# Design review: a minibinder against a Streptococcus GNAT family acetyltransferase

Target acetyltransferase, possibly a single domain of the protein: MLDIRQLQLNDALAFERFQASLLAEAKNNPFVEPFVTTITSFTQFLERSKQCELSVGNSAWSIFSSYYAFIDGEIVGKLQCFWQSDKADIKRIGNIGYITLASHRRQGIAEKMLSFALERFKERGHQKVLVTVPENNLPSRSLLEKIGGQLEGIVRETYRGQDIQLARYWIDLE

Starting binder, 66 residues: MKISITTKIEKNGNITIIYLEFRITKDIIILTIIYLDEDGKVTHIKIIIFYKNEIVESIDIKIKKQ

The two are predicted to dock like this:
């Protein structure tokens, strides 16, 4: 049964297995690399994650929440929600980031995480959200279009010293 | 209390990941992650030691491919 929630202290081993799976895929899939996270203290990572919901040090960046999708105690996906749409970097890259493990793709997990995220944005009073994905990430583009995302366009952005083509989708929340 | 070992094997494209979870005590867990290439050769070993759900040591060993 799929459970979408934030990390708790007893999730440390599941988190490290999730990161190991992402690291392995990232060697051959550039869409995965931004989600690979190396930590030295799980307790500090949890504390930082909670602090990011309240305050971040970069004025161009948004406060955000990180959620994880669990099946049978294993993490199979990650969802990030950036709550402040008026921040410069959020206007550029969007409100929502998500990923599922390669082994669990095409099982509707990303769609469930996106639906979960859209409900959280509705609860916070948002009327629309921006999601960007690499132009050549066809599975993510198809999913965004399936859930009613409207393609604004494809723009060039600089990320980690590389030019990347981002498809920009707006999703109306009613 | 007995020391226990749990093993899980994951295939991820051409990479195989072996997870070895050594439960030394109720509070001490050693998670060893071994990455194998498509030829079955070890390319990376990560060893993480947990005390009461906290990371107290993390060792990364990258093995140069022959």
């Amino acid at each position: 049964m799929l459970d979408i929630r934030q990390l708790q202290l007893n999730d440390a081993l599941a988190f490290e297995r999730f990161q190991a799976s992402l690291l392995a895929e990232a060697k051959n899939n550039p869409f995965v690399e931004p989600f690979v996270t190396t930590i030295t203290s799980f307790t500090q990572f949890l504390e930082r994650s909670k602090q990011c919901e309240l305050s971040v040090g970069n004025s161009a960046w948004s406060i955000f929440s990180s959620y994880y999708a669990f099946i049978d105690g294993e993490i199979v996906g990650k969802l990030q929600c950036f709550w402040q749409s008026d921040k410069a970097d959020i206007k550029r890259i969007g409100n929502i980031g998500y990923i599922t493990l390669a082994s669990h793709r095409r099982q509707g997990i990303a769609e469930k995480m996106l639906s979960f995220a859209l409900e959280r944005f509705k609860e916070r009073g948002h009327q629309k959200v921006l999601v960007t994905v690499p132009e050549n990430n066809l599975p993510s583009r198809s999913l965004l279009e399936k859930i009613g995302g409207q393609l604004e366009g494809i723009v060039r952005e600089t990320y980690r010293g590389q030019d990347i083509q981002l498809a920009r989708y707006w999703i109306d929340l009613e | 209390m007995k020391i226990s070992i749990t093993t899980k094997i994951e295939k991820n494209g051409n990479i195989t990941i072996i997870y070895l979870e050594f439960r030394i005590t109720k509070d001490i867990i050693i998670l060893t992650i071994i990455y194998l290439d498509e030829d079955g050769k070890v390319t990376h070993i990560k060893i993480i030691i947990f005390y009461k759900n906290e990371i107290v040591e993390s060792i990364d060993i990258k093995i140069k491919k022959q």

The site centered on a helical stretch of the target, where Ala12, Leu13, Ala20 and Ala24 offered nonpolar surface beside Glu16, Arg17 and Ser21. The binder laid its strands across this stretch and also reached the target loop from Ile39 to Thr43. Every structure and binding outcome described here was computed rather than measured.

Each mutant was made from, and compared with, the best design so far, called the parent sequence. All substitutions were in the binder, and target residues are identified as such.

## 1. Positions 12, 19 and 54

Asn12 to Tyr, Tyr19 to His and Glu54 to Pro replaced hydrogen-bonding residues. Asn12 and Tyr19 had bonded to target Ser21, and Glu54 to target Ser41, Phe42 and Thr43. The mutant was flagged as probably far looser than the parent sequence. It had no reliable pose, so contacts could not explain the loss.

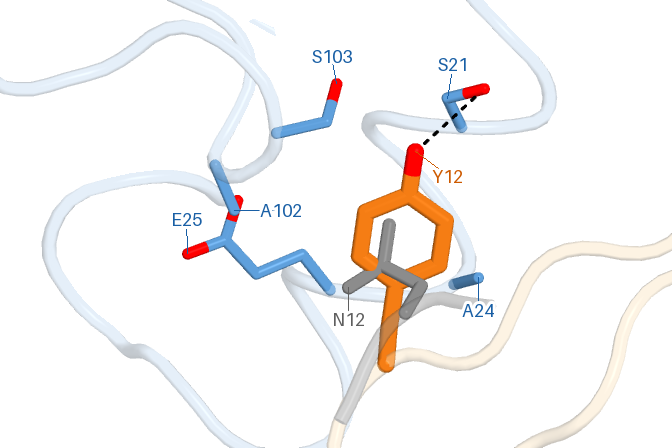
Asn12 to Tyr is shown near target Ser21 and Ala24, with the old side chain gray, the new one orange and target residues blue. These views use one predicted model apiece and draw its polar contacts as dashes; some don't hold up in repeat predictions, and the text doesn't count them.

## 2. Positions 50, 53 and 55

Phe50 to His, Asn53 to Phe and Ile55 to Val came together. Phe50 had covered target Ala12, Leu13 and Glu16, Asn53 had met target Leu9, and Ile55 target Ile39 and Thr40. The predicted verdict was much worse binding. Phe53 added target Asn10, but His50 lost target Glu16 and Val55 only grazed the surface, suggesting poorer nonpolar packing.

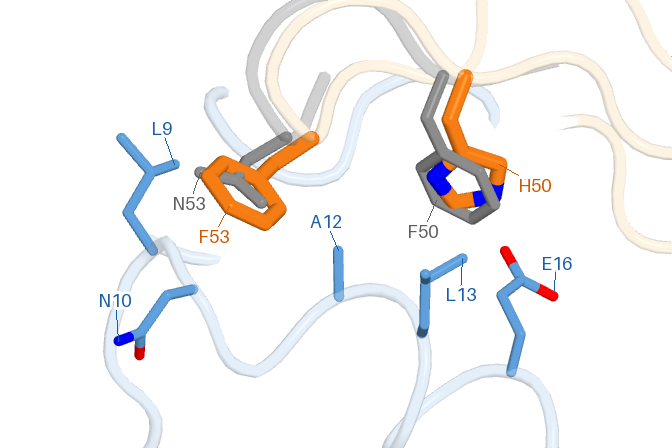
Asn53 to Phe and Phe50 to His are shown with target Leu9, Asn10, Leu13 and Glu16.

## 3. Positions 21 and 35

Glu21 to Ser replaced the salt-bridge partner of target Arg17, and Tyr35 to Asp replaced a ring lying on target Ala20 and Ala24. The pair was predicted to weaken binding greatly. No dependable pose emerged, though a carboxylate would plausibly suit those alanines poorly.

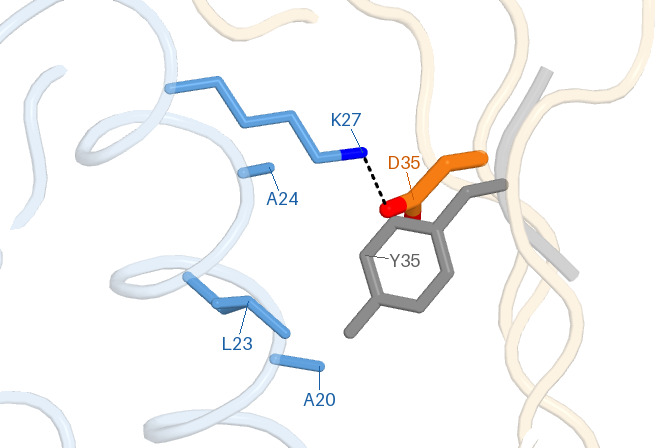
Tyr35 to Asp is shown with target Ala20 and Ala24.

## 4. Positions 10, 21 and 54

Glu10 to Leu, Glu21 to Lys and Glu54 to Ala removed acids that had engaged the target's Ser21, Arg17 and loop, respectively. This mutant was expected to bind far worse. It could not be placed with confidence; lost hydrogen bonds and a lysine near target Arg17 were both possible causes.

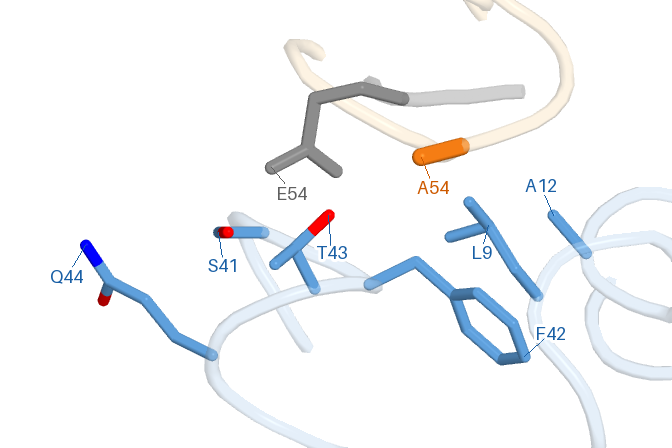
Glu54 to Ala is laid onto the parent sequence's pose beside target Ser41, Phe42 and Thr43.

## 5. Positions 12, 35 and 46

Asn12 to Leu and Tyr35 to Glu changed two neighbors of target Ala24, while Lys46 to Phe changed a residue that had grazed target Glu16. The mutant showed much poorer predicted binding. Its pose was uncertain, but an acid at position 35 may again have been costly.

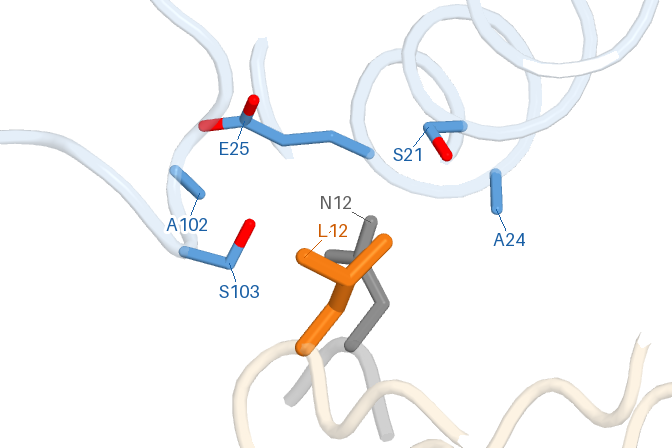
Asn12 to Leu is shown with target Ser21, Ala24 and Glu25.

## 6. Positions 31 and 54

Leu31 to Lys accompanied Glu54 to Trp. Leu31 had brushed target Leu13 and Glu16, and Glu54 had bonded to the target loop. The pair was flagged as likely to bind far more loosely. No trustworthy pose was available to distinguish the cost of burying a charge from that of losing the loop bonds.

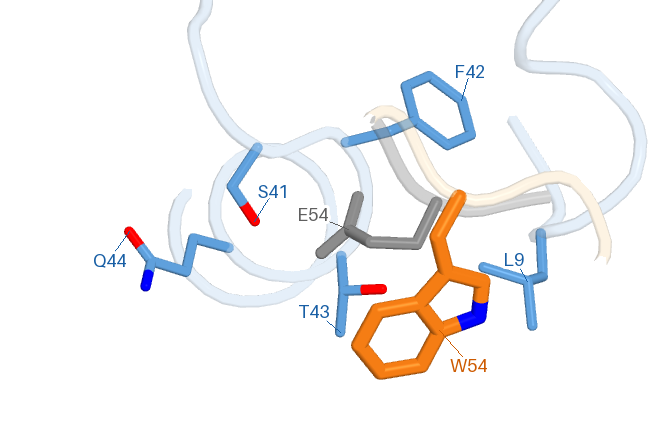
Glu54 to Trp is laid onto the parent sequence's pose beside target Ser41, Phe42 and Thr43.

## 7. Positions 12, 19 and 54

Asn12 to Val, Tyr19 to Phe and Glu54 to Lys replaced two hydrogen-bond partners of target Ser21 and one of the target loop. The computed result was worse binding. Val12 rested on target Ala24 and Glu25, and Phe19 on target Arg17 and Ala20, while Lys54 scarcely reached target Thr43. All three had given up hydrogen bonds, so this mutant alone could not locate the cost.

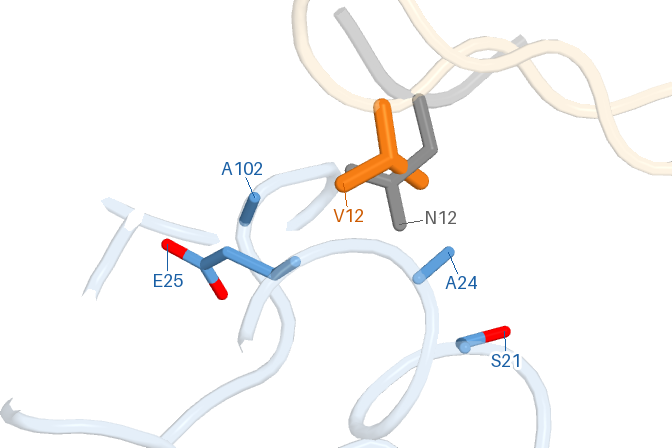
Asn12 to Val is shown with target Ser21, Ala24 and Glu25.

## 8. Positions 12 and 19

Asn12 to Val and Tyr19 to Phe were repeated with Glu54 intact. Both old residues had bonded to target Ser21, and Tyr19 also to the backbone of target Arg17. The pair improved predicted binding, and this mutant became the parent sequence.

Val12 again met target Ala24 and Glu25, and Phe19 target Arg17 and Ala20. Nonpolar groups may have suited this alanine-rich face because they shed water more cheaply, though neither substitution was tested alone. The previous mutant differed only by Glu54 to Lys, which isolated that substitution as harmful.

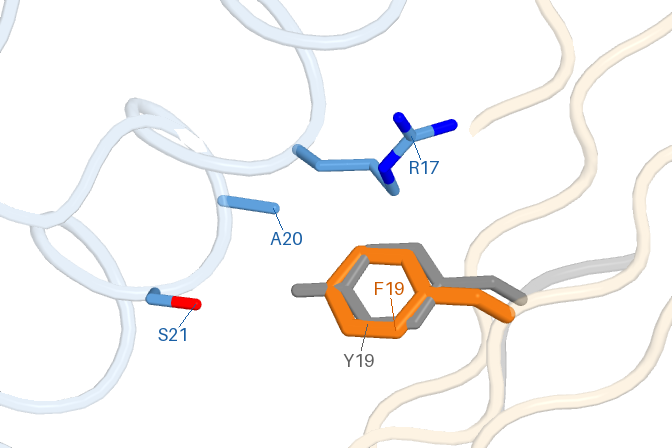
Tyr19 to Phe is shown with target Arg17, Ala20 and Ser21.

## 9. Positions 15 and 46

Ile15 to Met changed a contact with target Ala24 and Lys27, and Lys46 to Trp a marginal one with target Glu16. The mutant was predicted to bind far worse. Met15 kept the same partners and Trp46 gained target Ala20, so the contacts did not explain the decline.

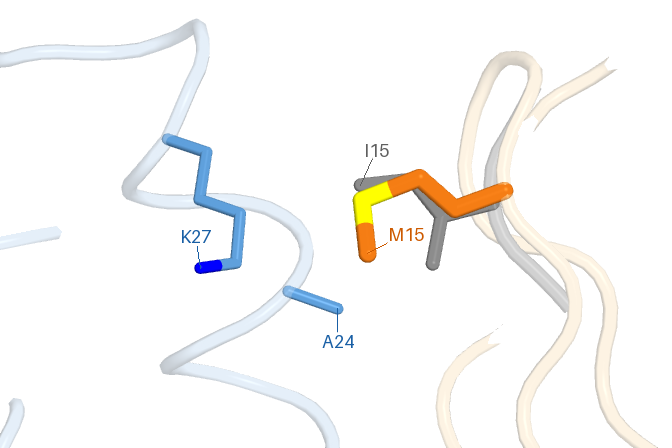
Ile15 to Met is shown with target Ala24 and Lys27.

## 10. Positions 15 and 54

Ile15 to Phe and Glu54 to Tyr put rings where the binder had touched target Ala24 and Lys27 and bonded to the target loop. The mutant showed far poorer modelled binding. Phe15 shifted to target Lys27 and Asn28, and Tyr54 only skimmed target Leu9 and Thr43. Losing the loop hydrogen bonds probably contributed.

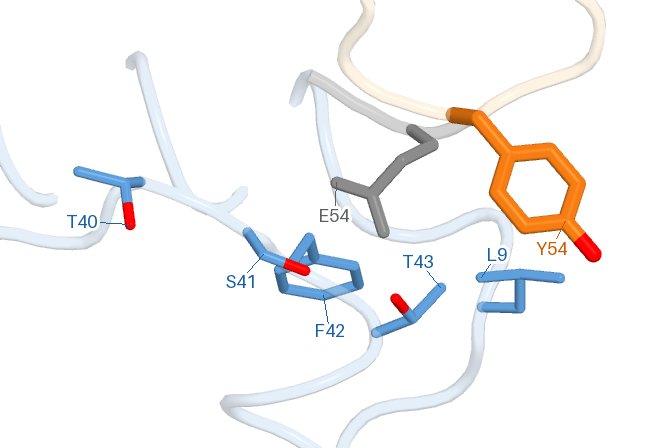
Glu54 to Tyr is shown with target Leu9, Ser41 and Thr43.

## 11. Positions 19 and 50

Phe19 to Leu removed the ring on target Arg17 and Ala20, and Phe50 to Trp enlarged the one on target Ala12, Leu13 and Glu16. The prediction flagged this mutant as probably much looser. No reliable pose was found. Both replacements were hydrophobic, suggesting that shape mattered at one or both positions.

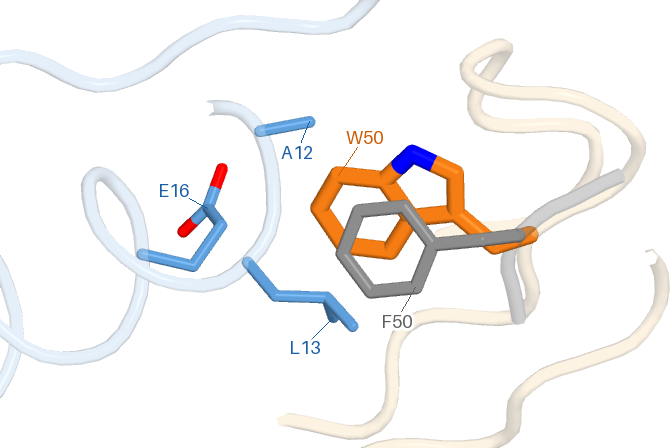
Phe50 to Trp is shown with target Ala12, Leu13 and Glu16.

## 12. Positions 33 and 55

Ile33 to Leu and Ile55 to Leu altered residues resting on target Ala20 and Ile39, respectively. The upshot was worse predicted binding. Both kept those partners and Leu55 added target Glu16, but contacts elsewhere with target Leu9, Leu13 and Ser41 were lost. Isoleucine's beta branching may have supported the strands better.

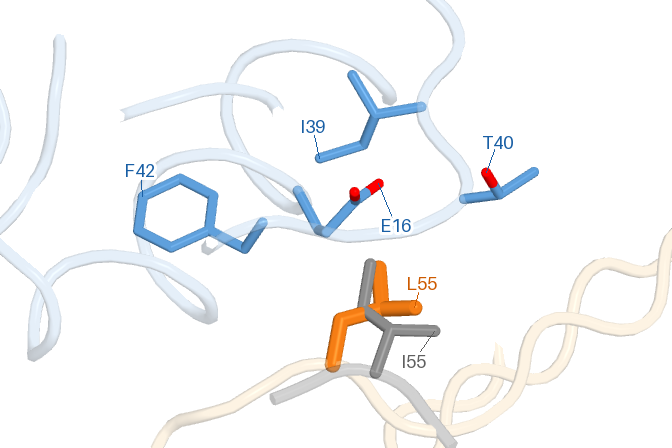
Ile55 to Leu is shown with target Glu16 and Ile39.

## 13. Positions 29 and 50

Ile29 to Met and Phe50 to Ile changed two residues lying against target Leu13. Together they weakened computed binding. Both still touched that leucine, but Ile50 lacked the ring's contact with target Glu16, which formed a salt bridge with binder Lys46. That bridge apparently did not compensate for the altered packing.

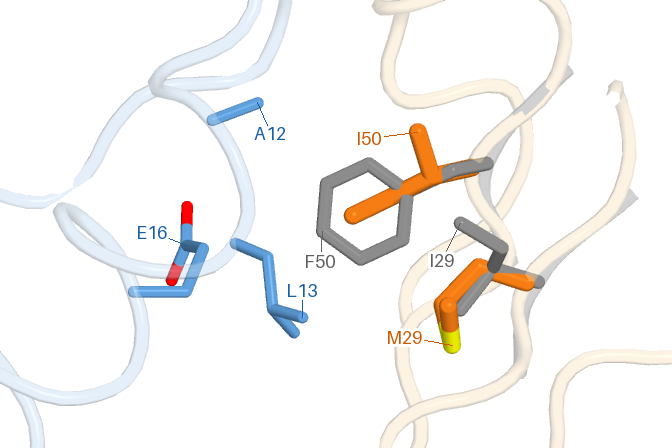
Phe50 to Ile and Ile29 to Met are shown with target Ala12, Leu13 and Glu16.

## 14. Positions 15 and 44

Ile15 to Thr shortened a residue touching target Ala24 and Lys27, and His44 to Arg replaced one grazing target Leu23. The mutant was expected to bind about as well as the parent sequence and was not carried forward. Thr15 kept only target Ala24 and Arg44 stayed marginal, suggesting that the contact with target Lys27 mattered little.

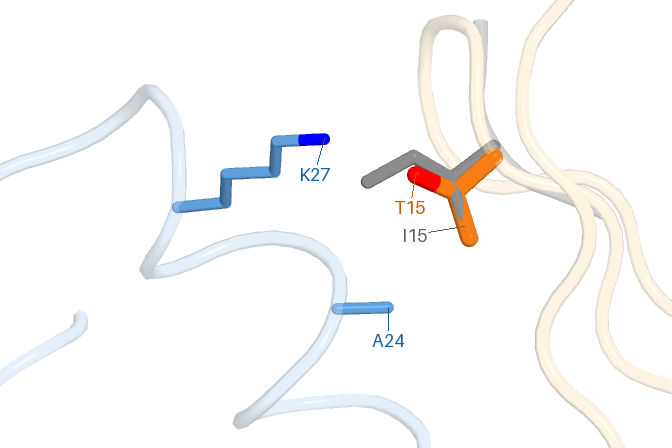
Ile15 to Thr is shown with target Ala24 and Lys27.

## 15. Positions 21, 31 and 54

Glu21 to Asp and Leu31 to Tyr changed neighbors of target Leu13 and Arg17, while Glu54 to Ser shortened the target loop's partner. The mutant showed much poorer predicted binding. Tyr31 hydrogen-bonded to target Arg17, but Asp21 and Ser54 made no lasting contact, and binder Lys8 came near that same arginine. Lost loop bonds and charge repulsion may both have contributed.

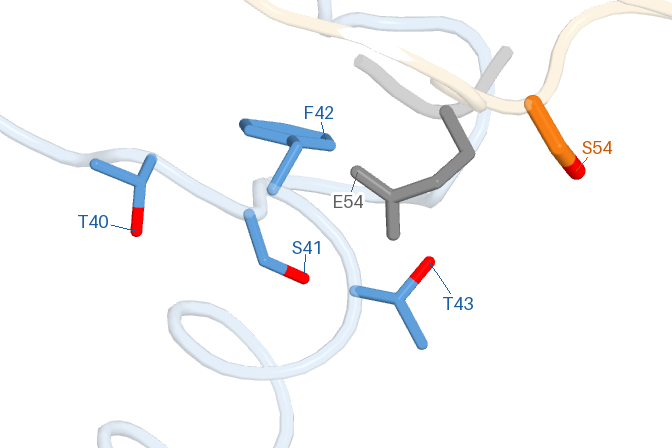
Glu54 to Ser is shown with target Ser41, Phe42 and Thr43.

## 16. Positions 19, 35 and 55

Phe19 to Thr and Tyr35 to Leu removed both rings on target Ala20, and Ile55 to Arg replaced the contact with target Ile39. The mutant was flagged as likely to bind far more loosely. Its pose was unresolved, leaving reduced helix coverage and the added charge as possible reasons.

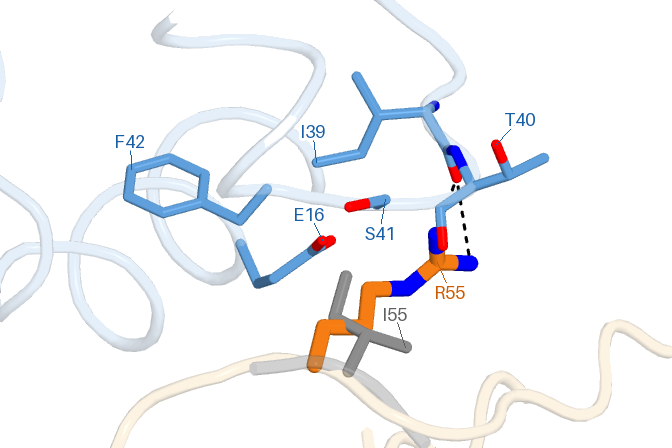
Ile55 to Arg is shown with target Glu16, Ile39 and Thr40.

## 17. Positions 29, 38 and 44

Ile29 to Thr, Glu38 to Lys and His44 to Arg came together. Ile29 had touched target Leu13, Glu38 had no steady partner, and His44 had brushed target Leu23. Predicted binding came out about the same, and the parent sequence was kept. Thr29 still met target Leu13, Lys38 stayed free and Arg44 settled against target Leu23. Position 29 seemed to tolerate a smaller branched residue.

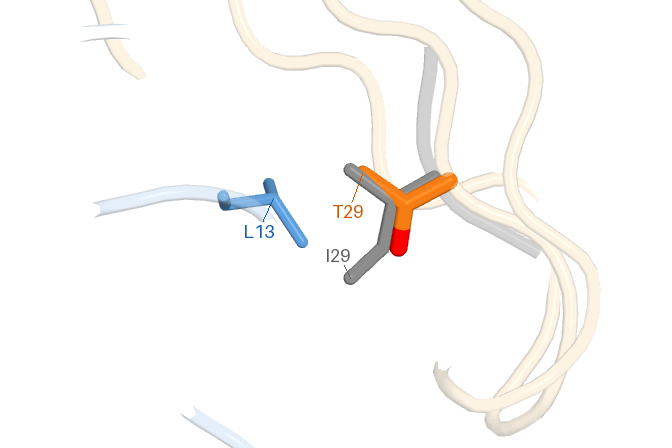
Ile29 to Thr is shown with target Leu13.

## 18. Positions 19 and 50

Phe19 to Pro removed the ring on target Arg17 and Ala20, and Phe50 to Asp the ring on target Ala12, Leu13 and Glu16. The pair sharply weakened modelled binding. Pro19 had no stable contact, and Asp50 hardly reached target Leu13. Beyond the lost packing, proline may have disturbed its strand, and target Glu16 may have repelled the aspartate.

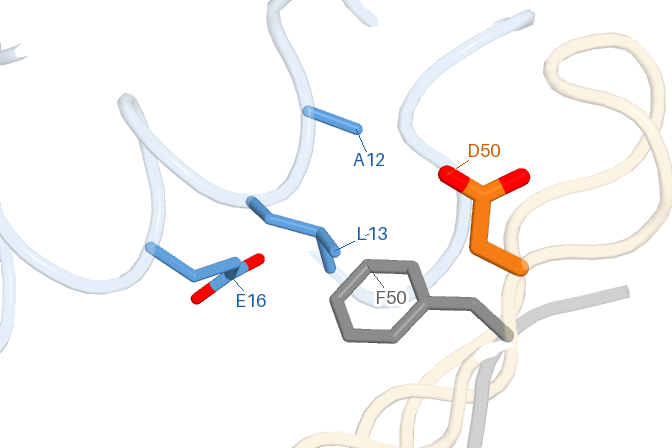
Phe50 to Asp is shown with target Ala12, Leu13 and Glu16.

## 19. Positions 21, 29 and 35

Glu21 to Thr, Ile29 to Val and Tyr35 to Phe were combined. Glu21 had formed a salt bridge with target Arg17, Ile29 had touched target Leu13, and Tyr35 had hydrogen-bonded to the backbone of target Ala20. The mutant was predicted to bind better and became the parent sequence.

Thr21 only grazed target Arg17, Val29 kept target Leu13, and Phe35 still covered target Ala20 and Ala24. Binder Ile55 regained target Thr40. The salt bridge and hydroxyl were thus dispensable in this combination. Strand-favoring threonine and valine, or a less polar ring, may have helped, but no substitution was isolated.

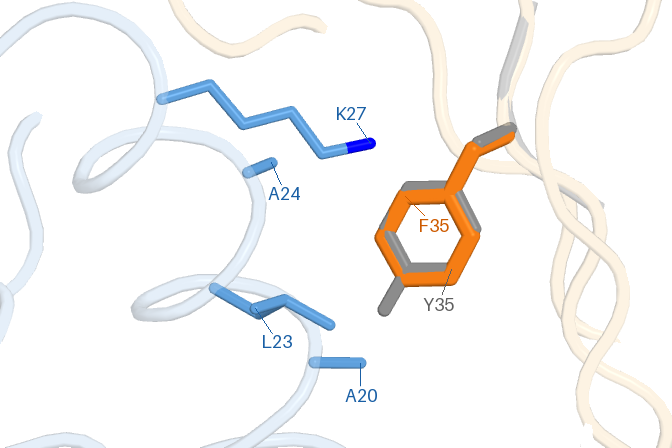
Tyr35 to Phe is shown with target Ala20 and Ala24.

## The final design

Best sequence overall: MKISITTKIEKVGNITIIFLTFRITKDIVILTIIFLDEDGKVTHIKIIIFYKNEIVESIDIKIKKQ

This design carried Asn12 to Val, Tyr19 to Phe, Glu21 to Thr, Ile29 to Val and Tyr35 to Phe. It was predicted to bind far better than the starting binder, with a confidently modelled interface.

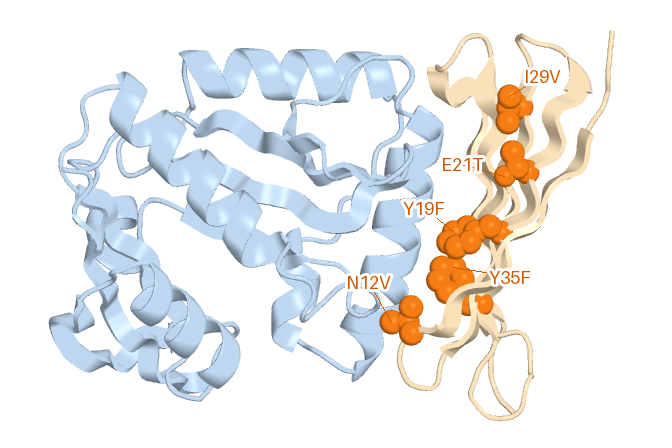
The whole final complex is shown with the target pale blue, the binder pale orange and side chains that differ from the start as orange spheres.

## What this target wants from a binder

The predictions favored a largely nonpolar face against the target helix. Binder Phe19, Ile33 and Phe35 surrounded target Ala20, while Val12, Ile15 and Ile17 covered target Ala24. Binder Val29, Leu31 and Phe50 gathered around target Leu13, and Ile48 lay on target Glu16. Phenylalanine was the favored residue at 19, 35 and 50, and small beta-branched residues at 12, 21 and 29.

At the target loop, the predictions favored binder Ile55 against target Ile39 and Thr40, and binder Glu54 hydrogen-bonded to target Ser41, Phe42 and Thr43. Keeping Glu54 was the best-supported lesson: every mutant lacking it fared worse, and the cost of lysine there was isolated.

The predictions disfavored mutants that replaced Phe50 or Ile55, removed the ring at 19 or 35, or put a bulky aromatic at 46. Those substitutions always came with others, so each is a provisional choice to avoid.